The target was the bacterial biotin carrier protein MADF, or possibly one domain of it. The site was a patch of β-strands and adjoining loops, where nonpolar side chains lay among charged and polar ones. All structures and binding effects described here were predicted by a model, and experiments might show something different.

Target sequence: MSEIKARMPGKIDEIKVKVGDAVKKDQQVVIMEAMKMKTPLPAPADGTVKEIKVEVGQRVSSGDLLVVIE

Starting binder, a nanobody: EVQLVESGGGVVQPGGSLRLSCAASGFSIRDRLMYWYRQAAGIERELIASIDSGGDTMYVKSVKGRFTISRDNSENTMYLQMNSLRAEDTGLYYCATGEADYDDYDETAHWGQGTLVTVSS

Co-folded model of the target and the binder:
Amino acid sequence: MSEIKARMPGKIDEIKVKVGDAVKKDQQVVIMEAMKMKTPLPAPADGTVKEIKVEVGQRVSSGDLLVVIE
Amino acid sequence: EVQLVESGGGVVQPGGSLRLSCAASGFSIRDRLMYWYRQAAGIERELIASIDSGGDTMYVKSVKGRFTISRDNSENTMYLQMNSLRAEDTGLYYCATGEADYDDYDETAHWGQGTLVTVSS
Repeated sequence: MSEIKARMPGKIDEIKVKVGDAVKKDQQVVIMEAMKMKTPLPAPADGTVKEIKVEVGQRVSSGDLLVVIE
Repeated sequence: EVQLVESGGGVVQPGGSLRLSCAASGFSIRDRLMYWYRQAAGIERELIASIDSGGDTMYVKSVKGRFTISRDNSENTMYLQMNSLRAEDTGLYYCATGEADYDDYDETAHWGQGTLVTVSS
């Protein structure tokens, strides 16, 4: 089980997956915008998207859980 | 052991095109999230494009529609096709990889030496 968390405050720019999707390590899952810069957030391991806790346009804080991969 | 070597930089006129290469060794680019960054004189490096392990891409607004990232897994090489170049595209262009800490300045990331692109008349 792997988690993708925000590393800094920002906005969710894009969610490239849906619940049930298979993902591979280093596949881009979420694109964040922070400090006017885009940051891809990759899957840390192979797995299946179990849960997406955020929506496009949502502002998040450092440490917020974004996606759960099992 | 991971090594990235950029090439293809040069001097071009505004509106021109260049194709940059990032030759990788010590790992397979097909398995990694790969990045292109650029750095203009006197400012911090900025991420401009990425390509993930599945081949999906991301571009920042300033280059979207003008730049195309691609890769050739058999040559273990990533490319950046830069079209419609502008003076503000001048800078040192780096490729990078690693399990970046979502902070592009993590010292565990692997970087190339950079290739200089100069857009001037």

Numbering is sequential along each chain and follows no antibody scheme. At the start, the binder's CDR1 and CDR2 loops met the target between Lys25 and Gln28, while CDR and framework side chains gathered around target Pro40. CDR3 reached target Arg7 and Leu41. Each variant carried a single swap and was compared with the template, the best design up to that point.

## Variant 1: p.Ala100Val

Binder Ala100, in CDR3, had no steady contact with the target. Predicted binding was improved with valine, and this variant became the template. Val100 made no steady contact either, and binder Asp56 stopped packing against target Lys16, so the contacts did not explain the gain.

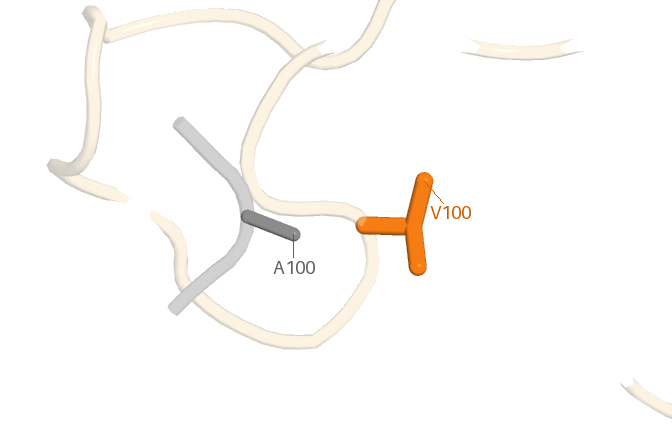
The p.Ala100Val swap, with the old binder overlaid on the new pose; close-ups show the old side chain in gray, the new in orange and target residues in blue, though none is near enough here. These views use one predicted model apiece and draw its polar contacts as dashes; the text goes by what most predictions agree on, which may be fewer bonds.

## Variant 2: p.Asp52His

In CDR2, binder Asp52 lay against target Gln27 and Gln28 and hydrogen-bonded to the Gln28 backbone. Histidine brought a large predicted loss and was dropped. The variant could not be placed on the target with confidence. Its ring probably could not reproduce the fit and hydrogen bond of the short carboxylate.

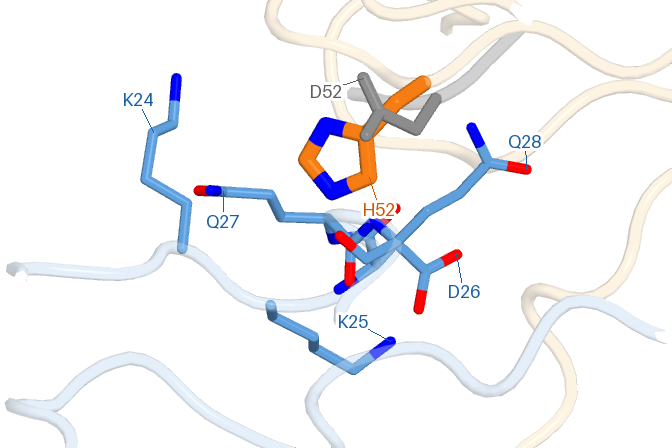
The p.Asp52His variant overlaid on the template pose, beside target Lys24 through Gln28.

## Variant 3: p.Tyr35Ile

The binder's framework residue Tyr35 rested on target Pro40. Swapping it for isoleucine was predicted to destabilize the complex severely, and tyrosine stayed. No reliable binding arrangement emerged. Aromatic rings stack well against proline, and a shorter, branched side chain may have left that surface uncovered.

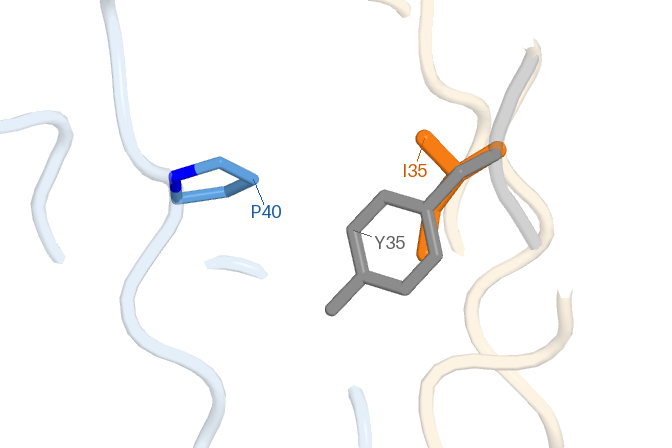
The p.Tyr35Ile variant overlaid on the template pose, with target Pro40.

## Variant 4: p.Asp101Gly

Asp101 in the binder's CDR3 only grazed target Thr39. With glycine, predicted binding was essentially unchanged, and the template was kept. Gly101 had no steady target contact, suggesting that the marginal touch had contributed little.

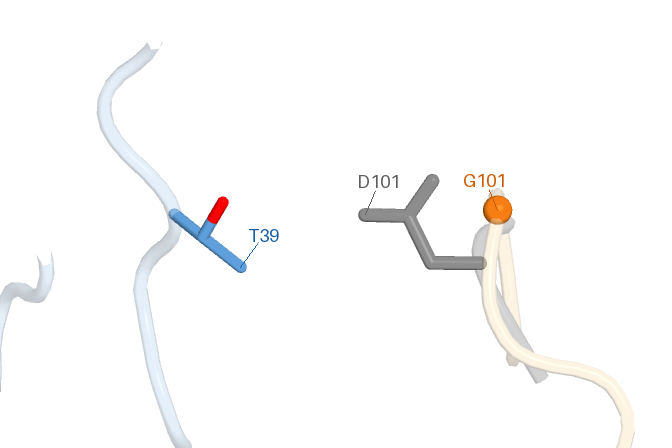
The p.Asp101Gly swap next to target Thr39.

## Variant 5: p.Asp56Tyr

Binder Asp56, in CDR2, formed a salt bridge with target Lys16 and a hydrogen bond from its backbone to target Gln28. Tyrosine was predicted to diminish binding sharply and was not retained. The model found no convincing pose. Losing the charge that paired with Lys16 was a likely cause, although the added bulk may also have mattered.

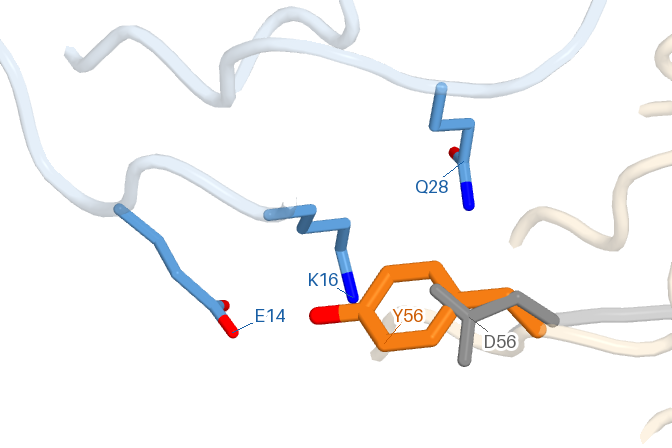
The p.Asp56Tyr variant overlaid on the template pose, with target Glu14, Lys16 and Gln28.

## Variant 6: p.Asp101Tyr

This swap put a large ring in place of binder Asp101, which had brushed target Thr39. Predicted binding stayed about level, so aspartate remained. Tyr101 packed against target Arg7, Thr39 and Leu41, but the added contact brought no net benefit. Together with the glycine result, this suggested a tolerant position.

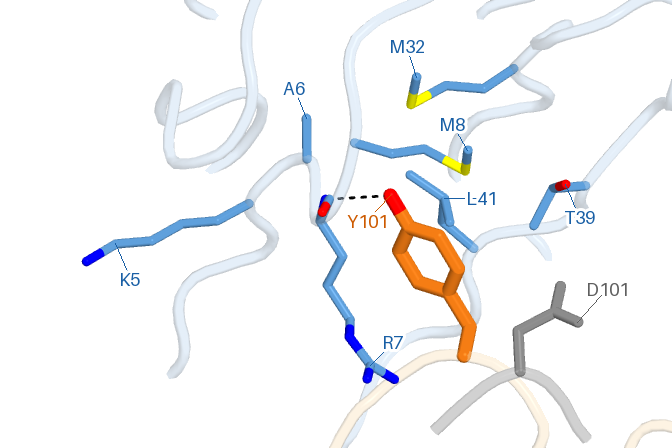
The p.Asp101Tyr swap among target residues including Arg7, Thr39 and Leu41.

## Variant 7: p.Gly54Val

Gly54 of the binder's CDR2 made no lasting contact with the target. Valine was predicted to boost binding and joined Val100 in the template. The new side chain lay against target Lys24 and Gln27. Both have methylene groups below their polar tips, which probably offered a surface for a small hydrophobic residue.

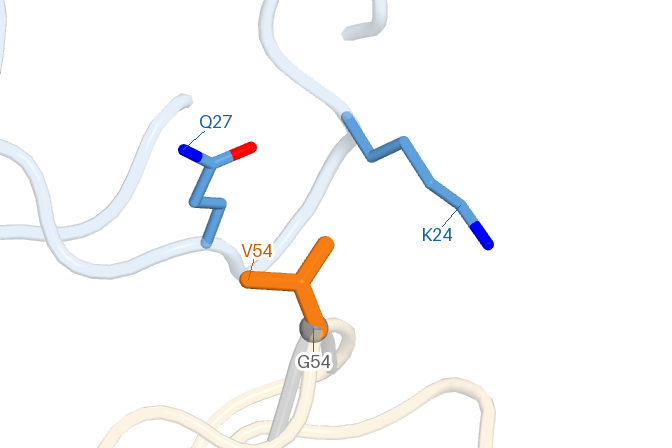
The p.Gly54Val swap with target Lys24 and Gln27.

## Variant 8: p.Ala109Tyr

Binder Ala109, late in CDR3, had no steady partner on the target. Tyrosine gave a predicted gain and was carried forward. Tyr109 itself made no steady target contact, but other parts of the loop changed theirs. Binder Val100 now packed against target Arg7, and binder Tyr102 against target Lys5 and Leu41, while binder Asp101 lost a salt bridge it had made with Arg7 in the preceding template. The effect may have been indirect, through the shape of CDR3.

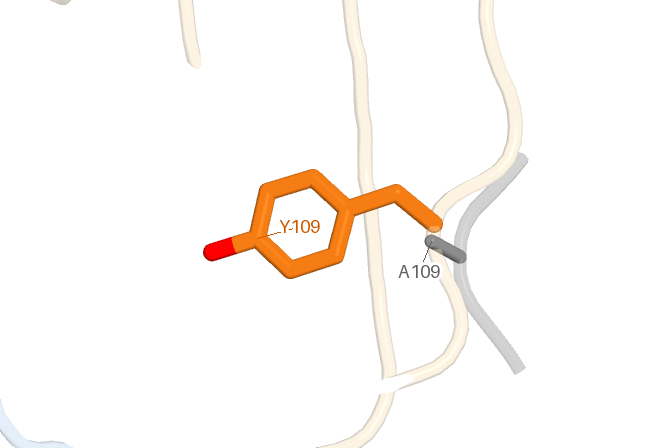
The p.Ala109Tyr swap, with no target residue near enough to be drawn.

## Variant 9: p.Met58Leu

In CDR2, binder Met58 touched target Ile31, Lys38 and Pro40. Leucine left predicted binding much as it was and was not adopted. It kept Ile31 and Pro40 but lost Lys38, while binder Leu33 gained contact with target Pro40 and binder Glu107 with target Arg7. Either hydrophobic side chain seemed adequate for this patch.

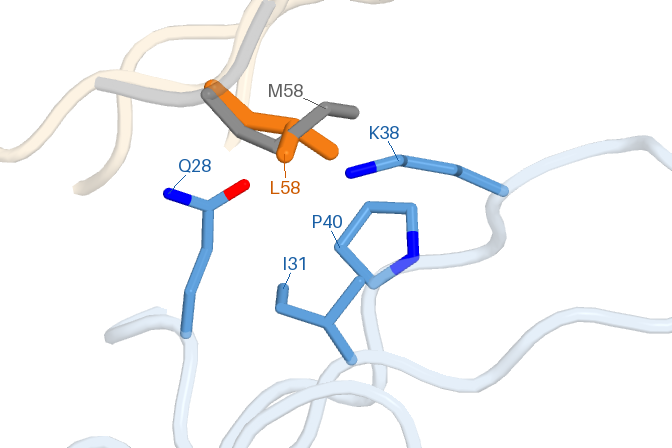
The p.Met58Leu swap with target Gln28, Ile31, Lys38 and Pro40.

## Variant 10: p.Ser50Ile

Ser50, in the binder's CDR2, hydrogen-bonded to target Gln28. Predicted binding was greatly reduced by isoleucine, and serine was kept. Ile50 lacked that bond and packed against target Pro40, which binder Tyr35 and Leu47 no longer touched. Binder Leu33 also lost Gln28, although binder Asp52 gained a hydrogen bond to it. The larger side chain seemed to have displaced its neighbors from the target as well as removing a polar contact.

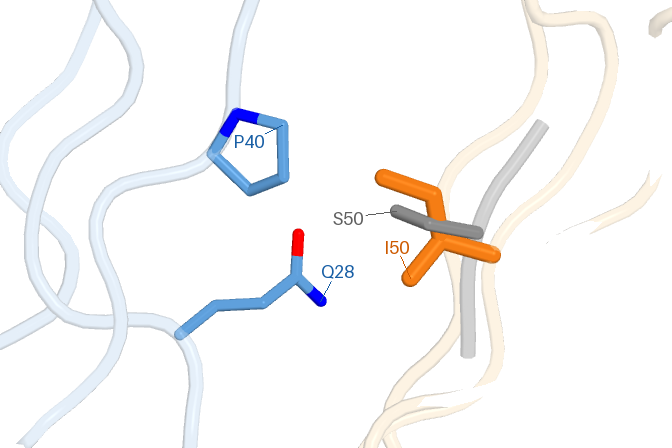
The p.Ser50Ile swap with target Gln28 and Pro40.

## Variant 11: p.Asp52Leu

Leucine replaced binder Asp52, which sat against target Gln27 and Gln28 and bonded to the latter's backbone. The swap was predicted to destabilize the complex strongly and was discarded. No dependable pose was obtained. Leucine resembles aspartate in shape but its side chain cannot accept a hydrogen bond, so shape alone was apparently insufficient.

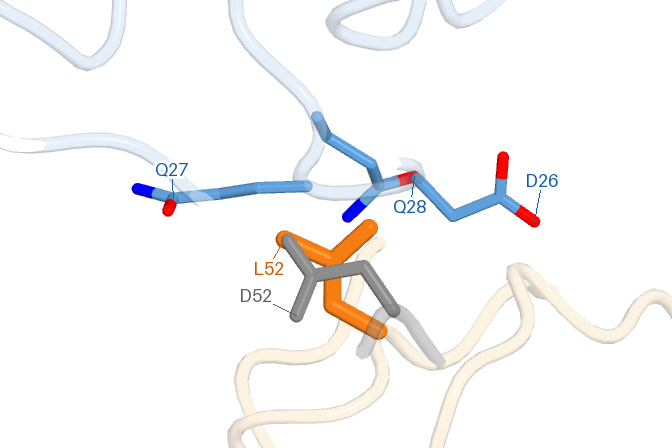
The p.Asp52Leu variant overlaid on the template pose, with target Asp26, Gln27 and Gln28.

## Variant 12: p.Asp52Ser

Here binder Asp52, with its packing and hydrogen bond at target Gln27 and Gln28, gave way to a small polar residue. A large predicted loss followed, leaving the template as it was. The binder's placement was again uncertain. Serine can hydrogen-bond and adds no bulk, so the position probably needed aspartate's reach, geometry or charge.

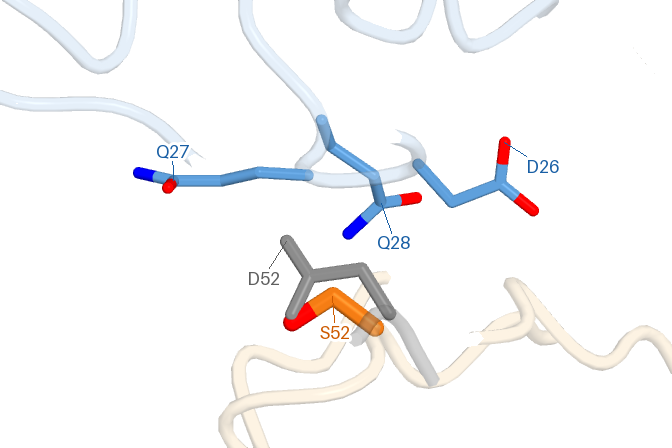
The p.Asp52Ser variant overlaid on the template pose, with target Asp26, Gln27 and Gln28.

## Variant 13: p.Arg32Asn

Binder Arg32, in CDR1, formed a salt bridge with target Asp26. Asparagine made no appreciable difference to predicted binding, and arginine stayed. Asn32 only skimmed Asp26. The bridge may have been worth little, as often happens when water competes for both charges.

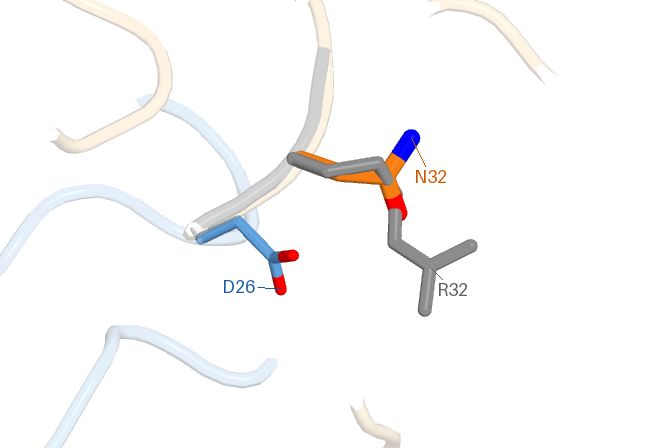
The p.Arg32Asn swap beside target Asp26.

## Variant 14: p.Glu99Asp

Glu99 of the binder's CDR3 was salt-bridged to target Lys25. Predicted binding was reduced with aspartate, and the swap was set aside. Asp99 had no steady target contact, and binder Met58, Val100 and Tyr102 lost their packing against target Ile31, Arg7 and Ile4, respectively. Aspartate kept the charge but, being a methylene shorter, probably could not reach the lysine.

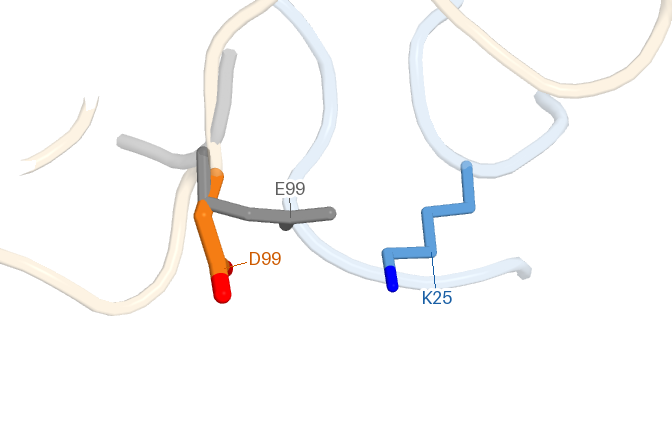
The p.Glu99Asp swap beside target Lys25.

## Variant 15: p.Asp52Tyr

Tyrosine took the place of binder Asp52 alongside target Gln27 and Gln28. It was predicted to diminish binding greatly, so the template stood. As with histidine, leucine and serine, no trustworthy pose resulted. The common explanation was likely the loss of a carboxylate well placed to meet the Gln28 backbone.

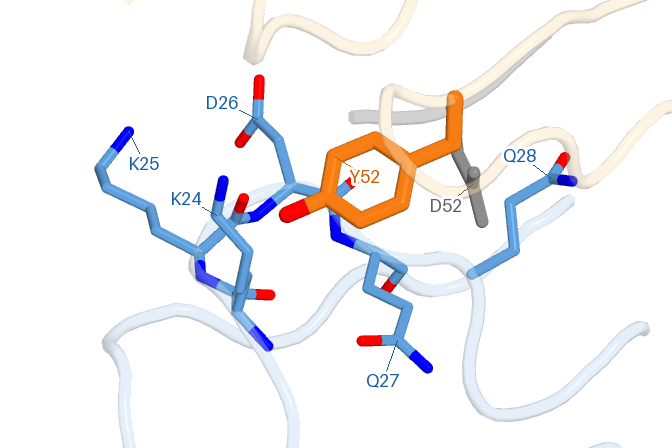
The p.Asp52Tyr variant overlaid on the template pose, beside target Lys24 through Gln28.

## Variant 16: p.Val100Ala

This swap restored the starting alanine at binder position 100, where valine by now packed against target Arg7. The result was a predicted loss, and valine was retained. Ala100 had no steady target contact. Binder Tyr102 also lost its packing against target Ile4 and Leu41 and its hydrogen bond to the target Pro42 backbone. Valine may therefore have helped to position CDR3, which would also fit the first variant.

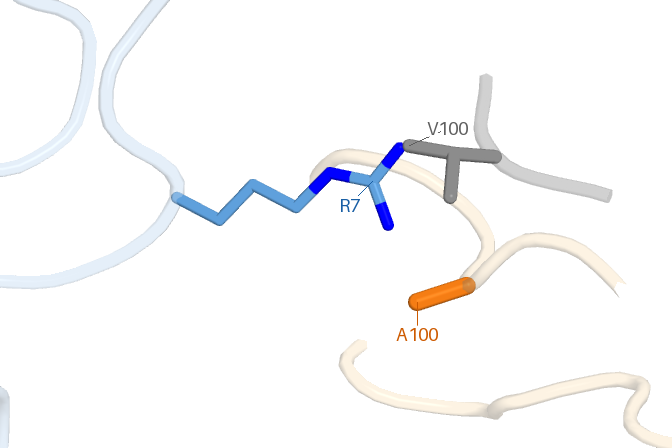
The p.Val100Ala swap, with the old binder overlaid on the new pose and target Arg7 drawn.

## The best design and what the target favored

The best design was variant 8, carrying p.Gly54Val/p.Ala100Val/p.Ala109Tyr. Its predicted binding was greatly improved over the start, and its interface was modelled with confidence.

Final sequence: EVQLVESGGGVVQPGGSLRLSCAASGFSIRDRLMYWYRQAAGIERELIASIDSVGDTMYVKSVKGRFTISRDNSENTMYLQMNSLRAEDTGLYYCATGEVDYDDYDETYHWGQGTLVTVSS

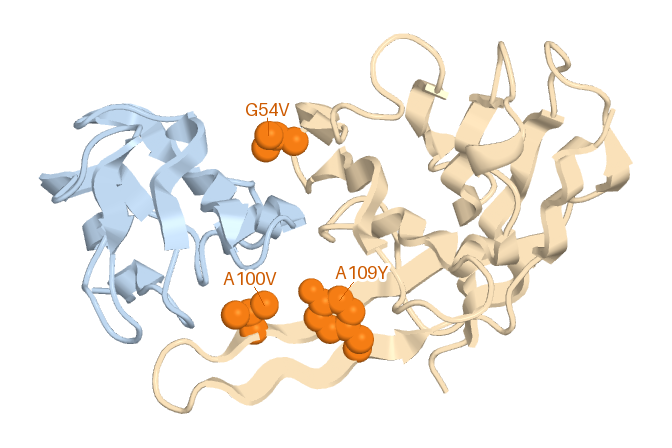
The whole final complex, with the target in pale blue, the binder in pale orange and the side chains that differ from the start as orange spheres.

The predictions favored a precise polar fit between the binder's CDR2 and the target loop around Gln28, with a small hydroxyl side chain at binder position 50 and aspartate at 52. Binder Ser53 also hydrogen-bonded to this loop but was never varied. Acidic residues of sufficient reach were favored opposite the target's lysines, with binder Asp56 facing Lys16 and binder Glu99 facing Lys25. Over target Pro40, the model preferred aromatic tyrosine at binder position 35 and accepted methionine or leucine at 58.

The predicted gains came from valine at binder positions 54 and 100 and from tyrosine at 109, the last apparently acting indirectly. In the final model, binder Tyr102 and Tyr105 packed around target Arg7, and binder Asp103 and Glu107 paired with target Lys5 and Arg7, respectively, though no swap tested these residues. Binder positions 32 and 101 tolerated the swaps tried. The predictions argued against replacing binder Asp52, adding hydrophobic bulk at 50, removing the ring at 35, trading the charge at 56 for a ring, or shortening Glu99.